# A nanobody against an LprI domain protein from Cupriavidus

Our target was the lysozyme inhibitor LprI N-terminal domain-containing protein from Cupriavidus.

Target sequence: MTRIVRIALHTLASASLMFLSTAHATDIDCDPSATAANATQAQRLICESALFSMGYQRIYADQQRLLKARAITDADIAAFRKKRDRCDSASCLDTVFREWNAFASRARVP

Starting nanobody, numbered sequentially along the chain: EVQLVESGGGLVQPGGSLRLSCAASGFTGSIEGMGWFRQAPGQEREFVALIVWKNGRTDYSDSAKGRFTISRDNAKNTVYLQMNSLKPEDTGVYFCAAAVSDPDGGYSSSKLYWGQGTQVTVSS

The two are predicted to dock like this:
Amino acid sequence: MTRIVRIALHTLASASLMFLSTAHATDIDCDPSATAANATQAQRLICESALFSMGYQRIYADQQRLLKARAITDADIAAFRKKRDRCDSASCLDTVFREWNAFASRARVP
Amino acid sequence: EVQLVESGGGLVQPGGSLRLSCAASGFTGSIEGMGWFRQAPGQEREFVALIVWKNGRTDYSDSAKGRFTISRDNAKNTVYLQMNSLKPEDTGVYFCAAAVSDPDGGYSSSKLYWGQGTQVTVSS
Repeated sequence: MTRIVRIALHTLASASLMFLSTAHATDIDCDPSATAANATQAQRLICESALFSMGYQRIYADQQRLLKARAITDADIAAFRKKRDRCDSASCLDTVFREWNAFASRARVP
Repeated sequence: EVQLVESGGGLVQPGGSLRLSCAASGFTGSIEGMGWFRQAPGQEREFVALIVWKNGRTDYSDSAKGRFTISRDNAKNTVYLQMNSLKPEDTGVYFCAAAVSDPDGGYSSSKLYWGQGTQVTVSS
């Protein structure tokens, strides 16, 4: 009886914290508790560098906004993710991110 | 535990200015960079600005360029966002983000942390 109640209380507290963390999710989850055995090299590079992680938060948020505004397509996002997932170096990711940001800047209606 | 505390939000008229602050504490590694994102109700989160801690490099969204300035105080582990010429479309909750390295270095990558947000309202 008593041990079951303690477990339930700890579970509820943890659930509250998880709601806050999911408010900032992308298609890449860098939370160690959600680590997947099949993480891609690009996913590891992004999660290993918090600057790349912050840069990807920018790209993901921009993609959602531009898609909603119909300034880009799902195919544009898929092409970007394909280039991202081919990267095995920080230099490659930096190039792919910069190319996307340039593309996204041109896609915005002045 | 890592904590990011934003401040400096508020209500301001169009054309006005605000300065946001975000102080990082409770980390055992080092800050690699900090930045600002914002979110209006019913909209996706939007990038505003970032600063790389090591060399001071900055990057801005198109909407922020020329109006907003990101800066840092290394001694206080604090990032600032000076917002000038504010417009109603700048209204939203502004979130601080911090890229913090793992002190072990051998196990894990740096991690991205988020503040609770500070409200900025530009009323016409």

Every structure here, and the effect of every edit, was computed rather than measured.

## The binder's CDR2 and CDR3 loops

Trial 1 paired K54S in CDR2 with Y107G in CDR3, and the prediction made the binder neither tighter nor looser than the starting design, our first incumbent. Neither position held a steady contact with the target, before or after. Elsewhere, hydrogen bonds to the target's K68 and Q57 dropped out, and binder A99 replaced V52 against target L51, at no apparent net cost. The incumbent stayed.

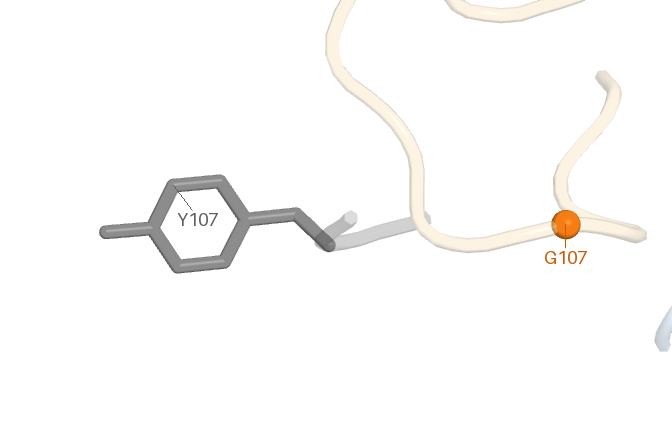
Y107G, with the old side chain in gray and the new residue in orange; target residues, blue in the close-ups, are too distant to appear here. Throughout, dashed lines are the polar contacts of just the one model drawn; the text follows the consensus of the predictions, so the two can differ.

Trial 2 took K54S alone, and, put simply, the binder was predicted to stick just as before. Neither the long, charged lysine nor the small serine engaged the target steadily, which probably explains the indifference. The edit was dropped.

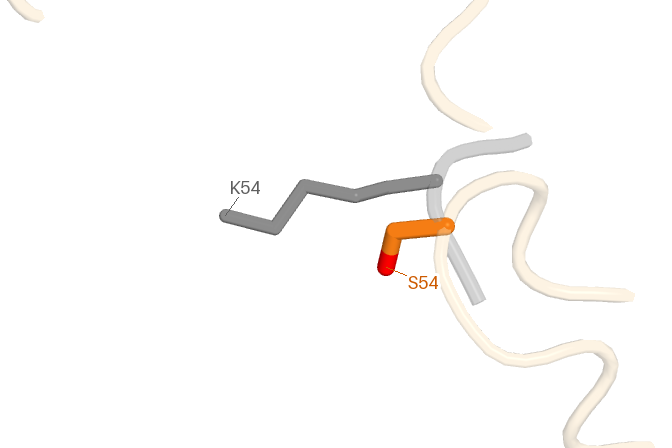
K54S, with no target residue near enough to be drawn.

## CDR1 and the middle of CDR3

In trial 3, the E32V variant probably bound worse, going by the prediction. This CDR1 glutamate had only grazed the target's A50 and L51, yet with valine the binder could not be placed reliably. You might have expected a hydrophobic side chain to suit those neighbours, and such faint contacts did not explain the loss. E32 stayed.

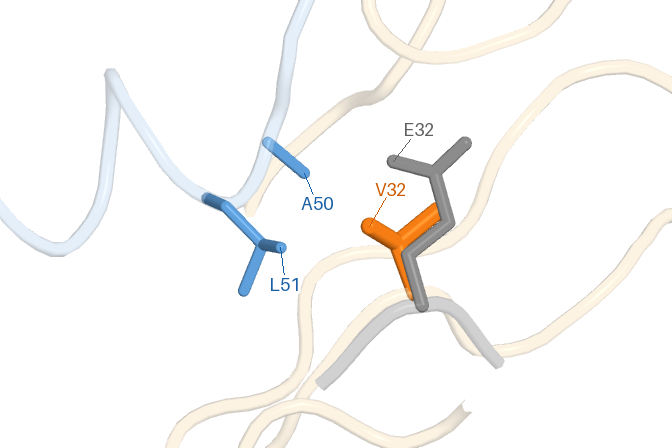
E32V laid onto the incumbent's pose, beside target A50 and L51.

Trial 4 asked what would happen should the binder carry P103Y and D104S in CDR3, and its affinity was predicted to rise. Neither position made a lasting contact in either design, so the interface offered no direct explanation. Removing a rigid proline and a negative charge may have changed how the loop behaved, but we could not assign the gain to either edit. Both went into the new incumbent.

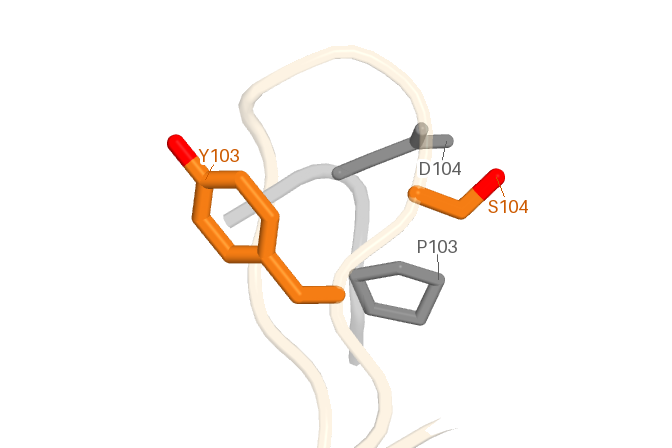
P103Y and D104S, with no target residue close enough to show.

## The patch around the target's A50, L51 and M54

Now, when it came to G35T in trial 5, predicted binding got far better. Glycine at this CDR1 position had hardly reached the target's M54, whereas threonine rested against it. Threonine brings a short, branched side chain with a methyl group, and it plausibly filled a gap beside the hydrophobic methionine.

The surroundings adjusted too. Binder A99 also met M54, binder F37 reached target A61, and binder E44 traded packing against target R65 for a backbone hydrogen bond, while hydrogen bonds to the target's H24 and S105 were lost. G35T was carried forward.

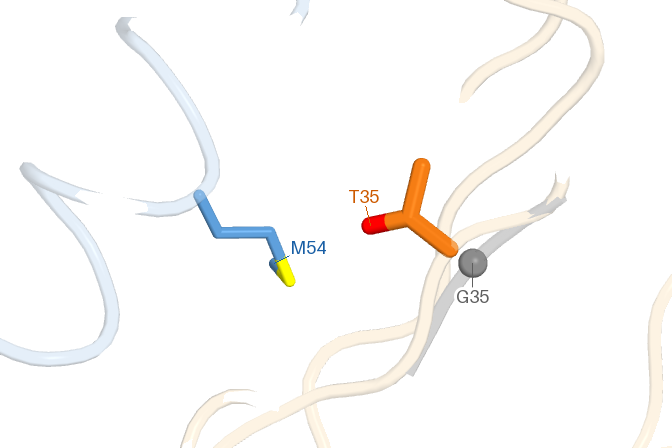
G35T beside target M54, with the old binder laid onto the new pose.

Carrying E32Y, the modelled complex of trial 6 appeared far less stable than the incumbent. By this point the binder's E32 lay snugly against the target's A50 and L51, and with tyrosine no dependable pose emerged. The ring may have been too bulky, but the smaller valine had also done badly, so losing glutamate's charge or flexibility seemed the likelier common thread. The edit was rejected.

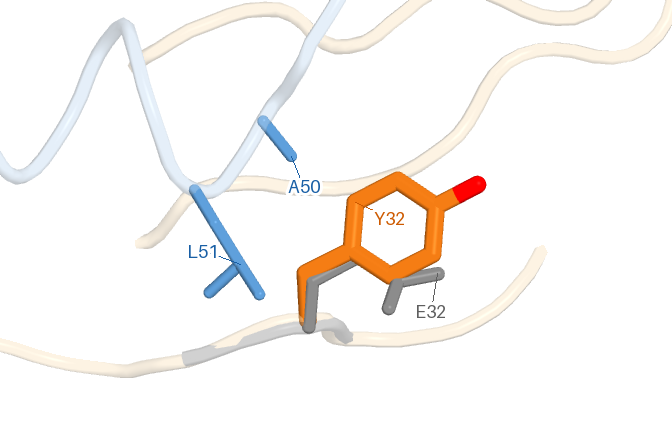
E32Y laid onto the incumbent's pose, with target A50 and L51.

Trial 7 combined T35P in CDR1 with S110R in CDR3, which by prediction made a looser binder than the incumbent. Proline still leaned on the target's M54, as threonine had. Serine, however, had hydrogen-bonded to the target's backbone from C47 through A50, whereas arginine only brushed the target's C30, D31 and P32, and the binder shifted. Losing those backbone bonds was a plausible cause, though proline might also have strained the binder's own backbone. The trial could not separate the two, and neither was kept.

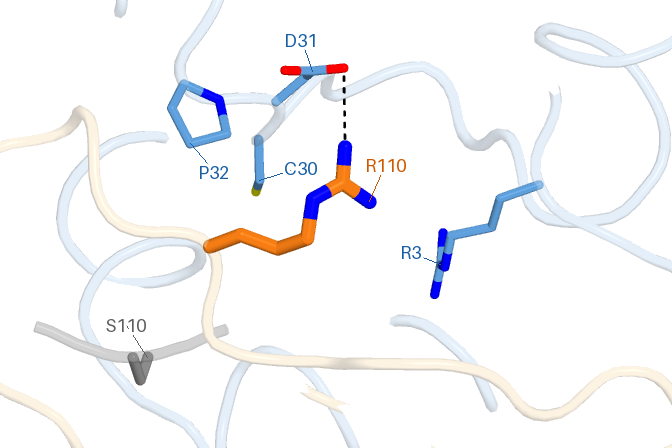
S110R with target R3, C30, D31 and P32, the old binder laid onto the new pose.

Put simply, A99M in trial 8 was expected to make the binder stick less tightly. This CDR3 alanine had sat against the target's A50 and M54. Methionine kept both and added target S53, but the pose moved. Among the losses were binder E32's packing with target L51, S110's hydrogen bond to the backbone of target A50, and G42's to target K68. A larger side chain had apparently gained contact locally by displacing its neighbours, and alanine remained.

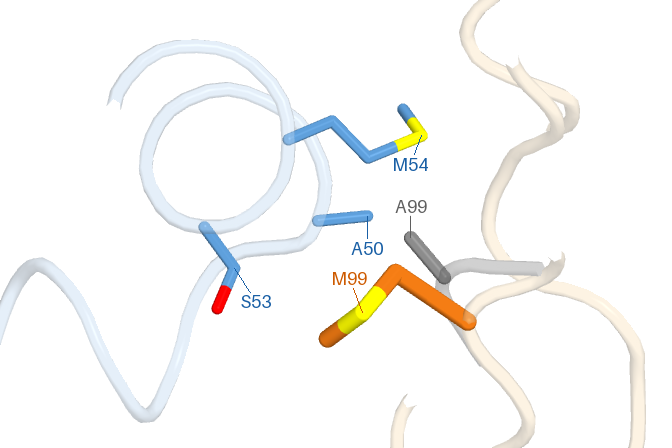
A99M among the target's A50, S53 and M54.

The A99V variant of trial 9 probably bound far worse, as computed. Where alanine had fitted against the target's A50 and M54, valine left the binding pose uncertain. Valine branches right beside the backbone and cannot bend away as methionine can, so both results suggested a space with room for little more than a methyl group. The incumbent stood.

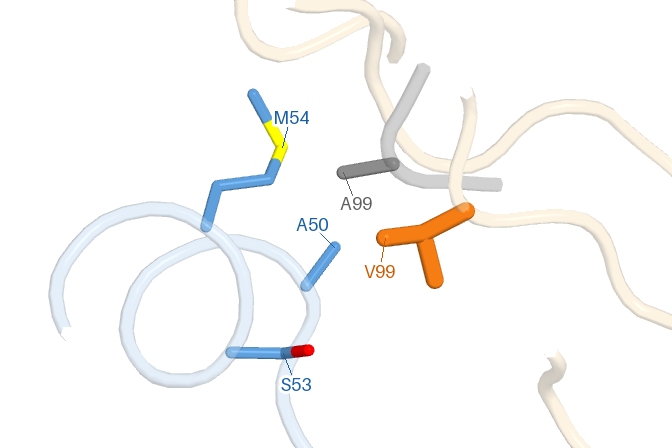
A99V, shown with target A50, S53 and M54.

Trial 10 brought two CDR1 edits, E32Q and G33R, and should the binder carry them, its affinity was expected to fall sharply. Glutamine lost the hold that glutamate had on the target's A50 and L51. Glycine had skimmed target L51 and M54, but arginine lay against target T73 and formed a salt bridge with D76, in a different pose altogether. Notice that a new salt bridge did not signal a better design. Either edit could have upset the original arrangement, and both were discarded.

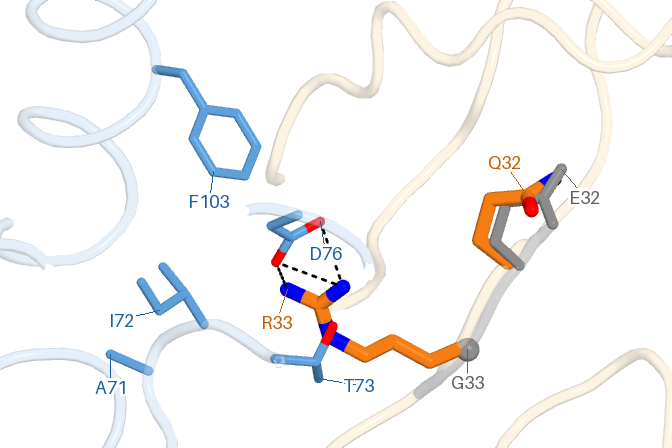
G33R and E32Q with target A71, I72, T73, D76 and F103, the old binder laid onto the new pose.

## CDR2 and its neighbouring loops

When it came to D59A, in trial 11, computed binding got far worse. The aspartate in CDR2 had formed a salt bridge with the target's R58. Alanine offered neither the charge nor the reach for that pairing, and no convincing pose was found. The bridge looked like an anchor, and D59 was retained.

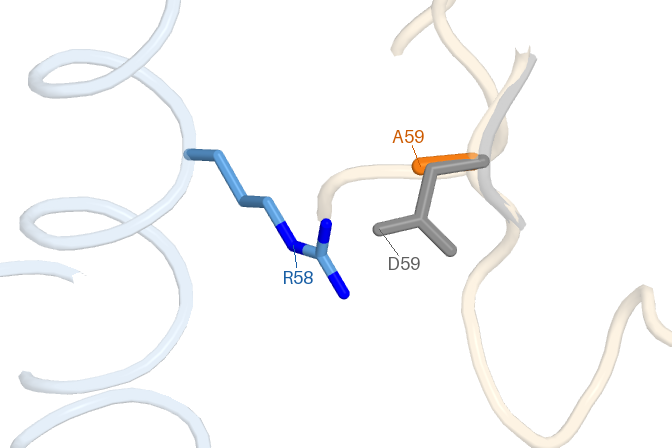
D59A laid onto the incumbent's pose, facing target R58.

Carrying V52I in CDR2, the complex in trial 12 was predicted to be more stable than the incumbent. Valine had lightly touched the target's L51, and isoleucine, one carbon larger, lightly touched both L51 and M54. Binder A99 switched from target M54 to L51, while E32 lost its packing with target A50 and S110 its bond to the backbone of target E48. Slightly fuller cover of the hydrophobic patch may have helped, although these mixed changes did not settle the reason. V52I joined the incumbent.

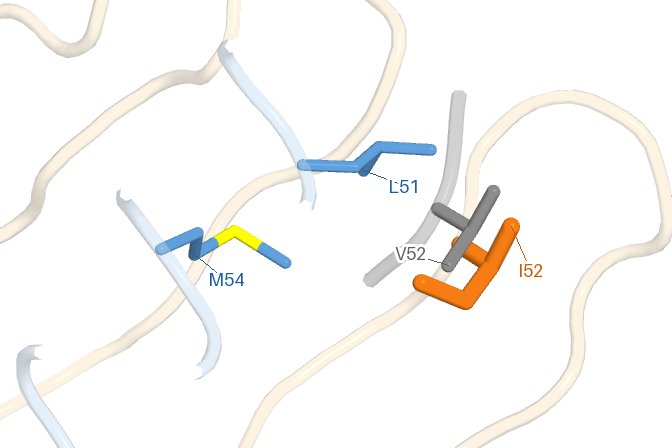
V52I next to the target's L51 and M54.

Trial 13 tested Y107G alone, which likely left the modelled binder neither tighter nor looser. As in the first trial, this CDR3 position had no steady partner on the target as either tyrosine or glycine. Contacts shuffled around binder A99 and S110, but the ring itself seemed dispensable. With nothing gained, the incumbent kept Y107.

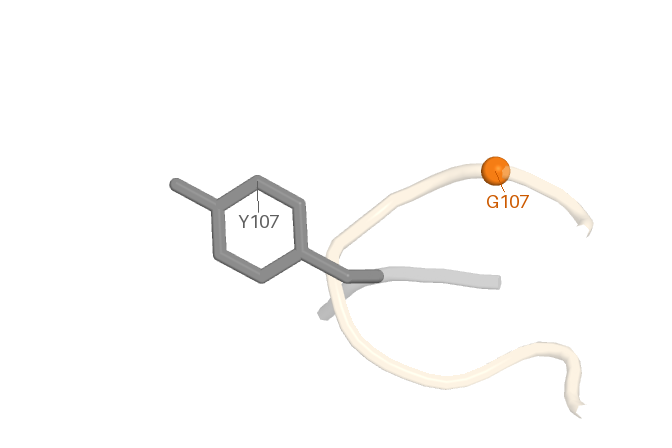
Y107G, the old binder laid onto the new pose, with no target residue in range.

Trial 14 was D59N, and, put simply, it was predicted to make the binder stick far less tightly. Aspartate's salt bridge to the target's R58 gave way to a complex with no trustworthy pose. Asparagine is nearly the same size and can still form hydrogen bonds, but it is neutral. Taken with the alanine result, that pointed to the negative charge as the feature that mattered, and D59 stayed.

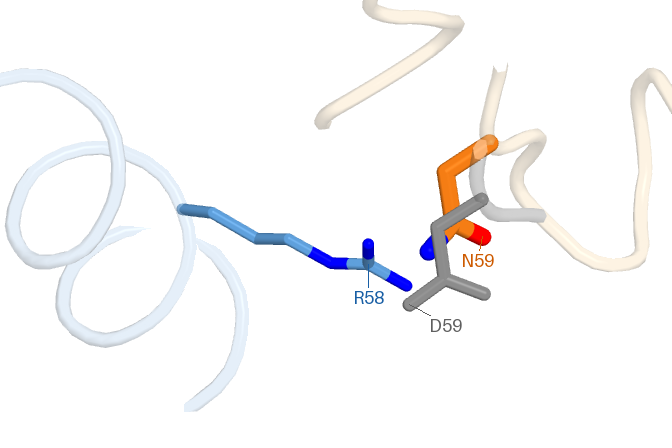
D59N, shown with the target's R58.

## The target's M54 and the backbone from C47 to A50

In trial 15, the T35G variant probably bound far worse, according to the prediction. Restoring glycine reduced the packing against target M54 to a glancing touch. Binder F37 also lost target A61, and binder L112 lost target Q57. This mirrored the earlier gain and suggested that I52 could not stand in for the threonine, which was kept.

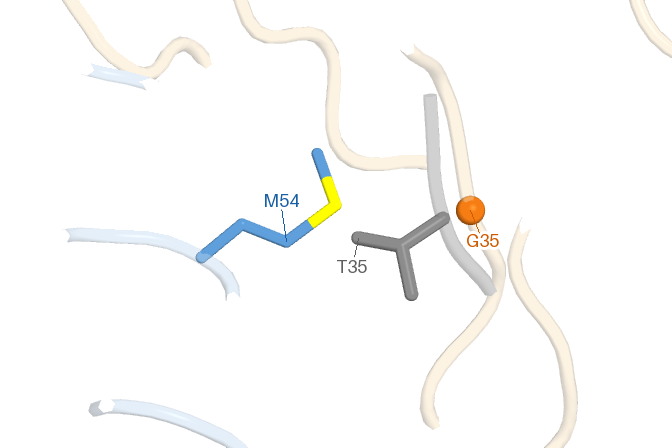
T35G beside the target's M54.

Should the binder carry S110M, the CDR3 edit of trial 16, its affinity was expected to hold steady. Serine had hydrogen-bonded to the backbone of target A50. Methionine instead lay along the target from C47 to A50, with a backbone-to-backbone hydrogen bond to C47. Elsewhere, binder L50 gained target M54, while binder E32 and A99 let go of target L51, among other exchanges. New contacts seemed to have offset the lost ones, and the incumbent kept serine.

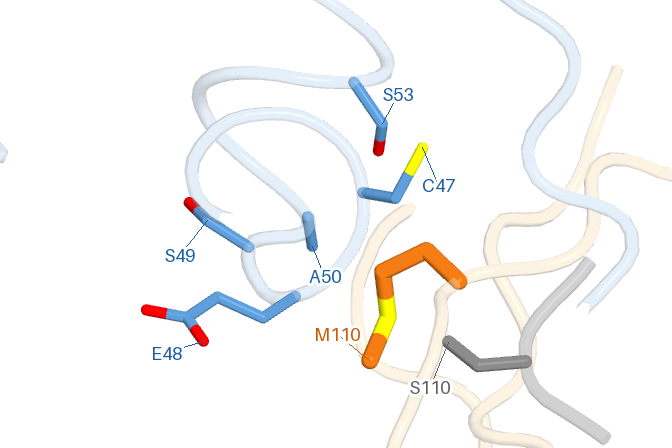
S110M with target C47, E48, S49, A50 and S53, the old binder laid onto the new pose.

## The whole interface

The best design was therefore the one from trial 12. It carried G35T, V52I, P103Y and D104S, had a confidently modelled interface, and was predicted to bind far better than the start.

Final sequence: EVQLVESGGGLVQPGGSLRLSCAASGFTGSIEGMTWFRQAPGQEREFVALIIWKNGRTDYSDSAKGRFTISRDNAKNTVYLQMNSLKPEDTGVYFCAAAVSDYSGGYSSSKLYWGQGTQVTVSS

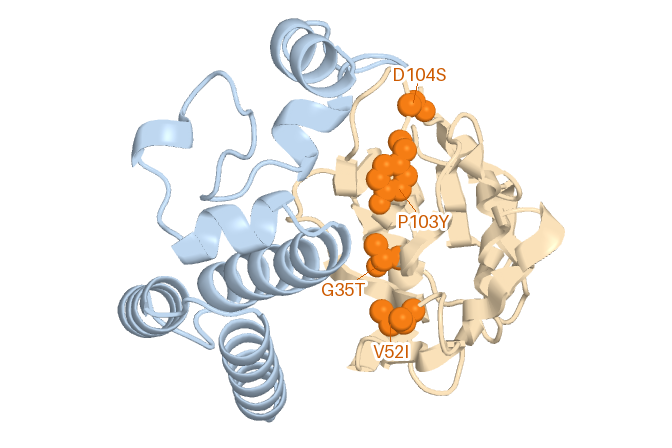
The final complex, with the target in pale blue, the binder in pale orange and the side chains that differ from the start as orange spheres.

So what did this target want from a binder? Much of the modelled contact came from the nanobody's framework. Aromatic F37, F47 and W114 covered the target's H24, Q57, R58 and A61 between them, E46 formed a salt bridge with target R65, and G42, E44 and R45 supplied hydrogen bonds. In CDR3, L112 lay across target S53, M54 and Q57. None of these binder positions was edited, so their preferences remained untested.

Among the tested positions, the predictions favored a negative charge at binder position 59, opposite target R58. Around the target's hydrophobic A50, L51 and M54, they favored a closely sized set of binder residues: threonine at 35, isoleucine at 52, alanine at 99 and glutamate at 32. Position 110 accepted serine or methionine, each bonded to the target's backbone. Away from the interface, Y103 and S104 were favored as a pair, while trimming K54 or Y107 made little difference.

The changes to avoid, by these predictions, were neutralizing D59, replacing E32, enlarging A99 and returning position 35 to glycine, along with the paired edits that put arginine at 33 or 110 and moved the binder from its pose.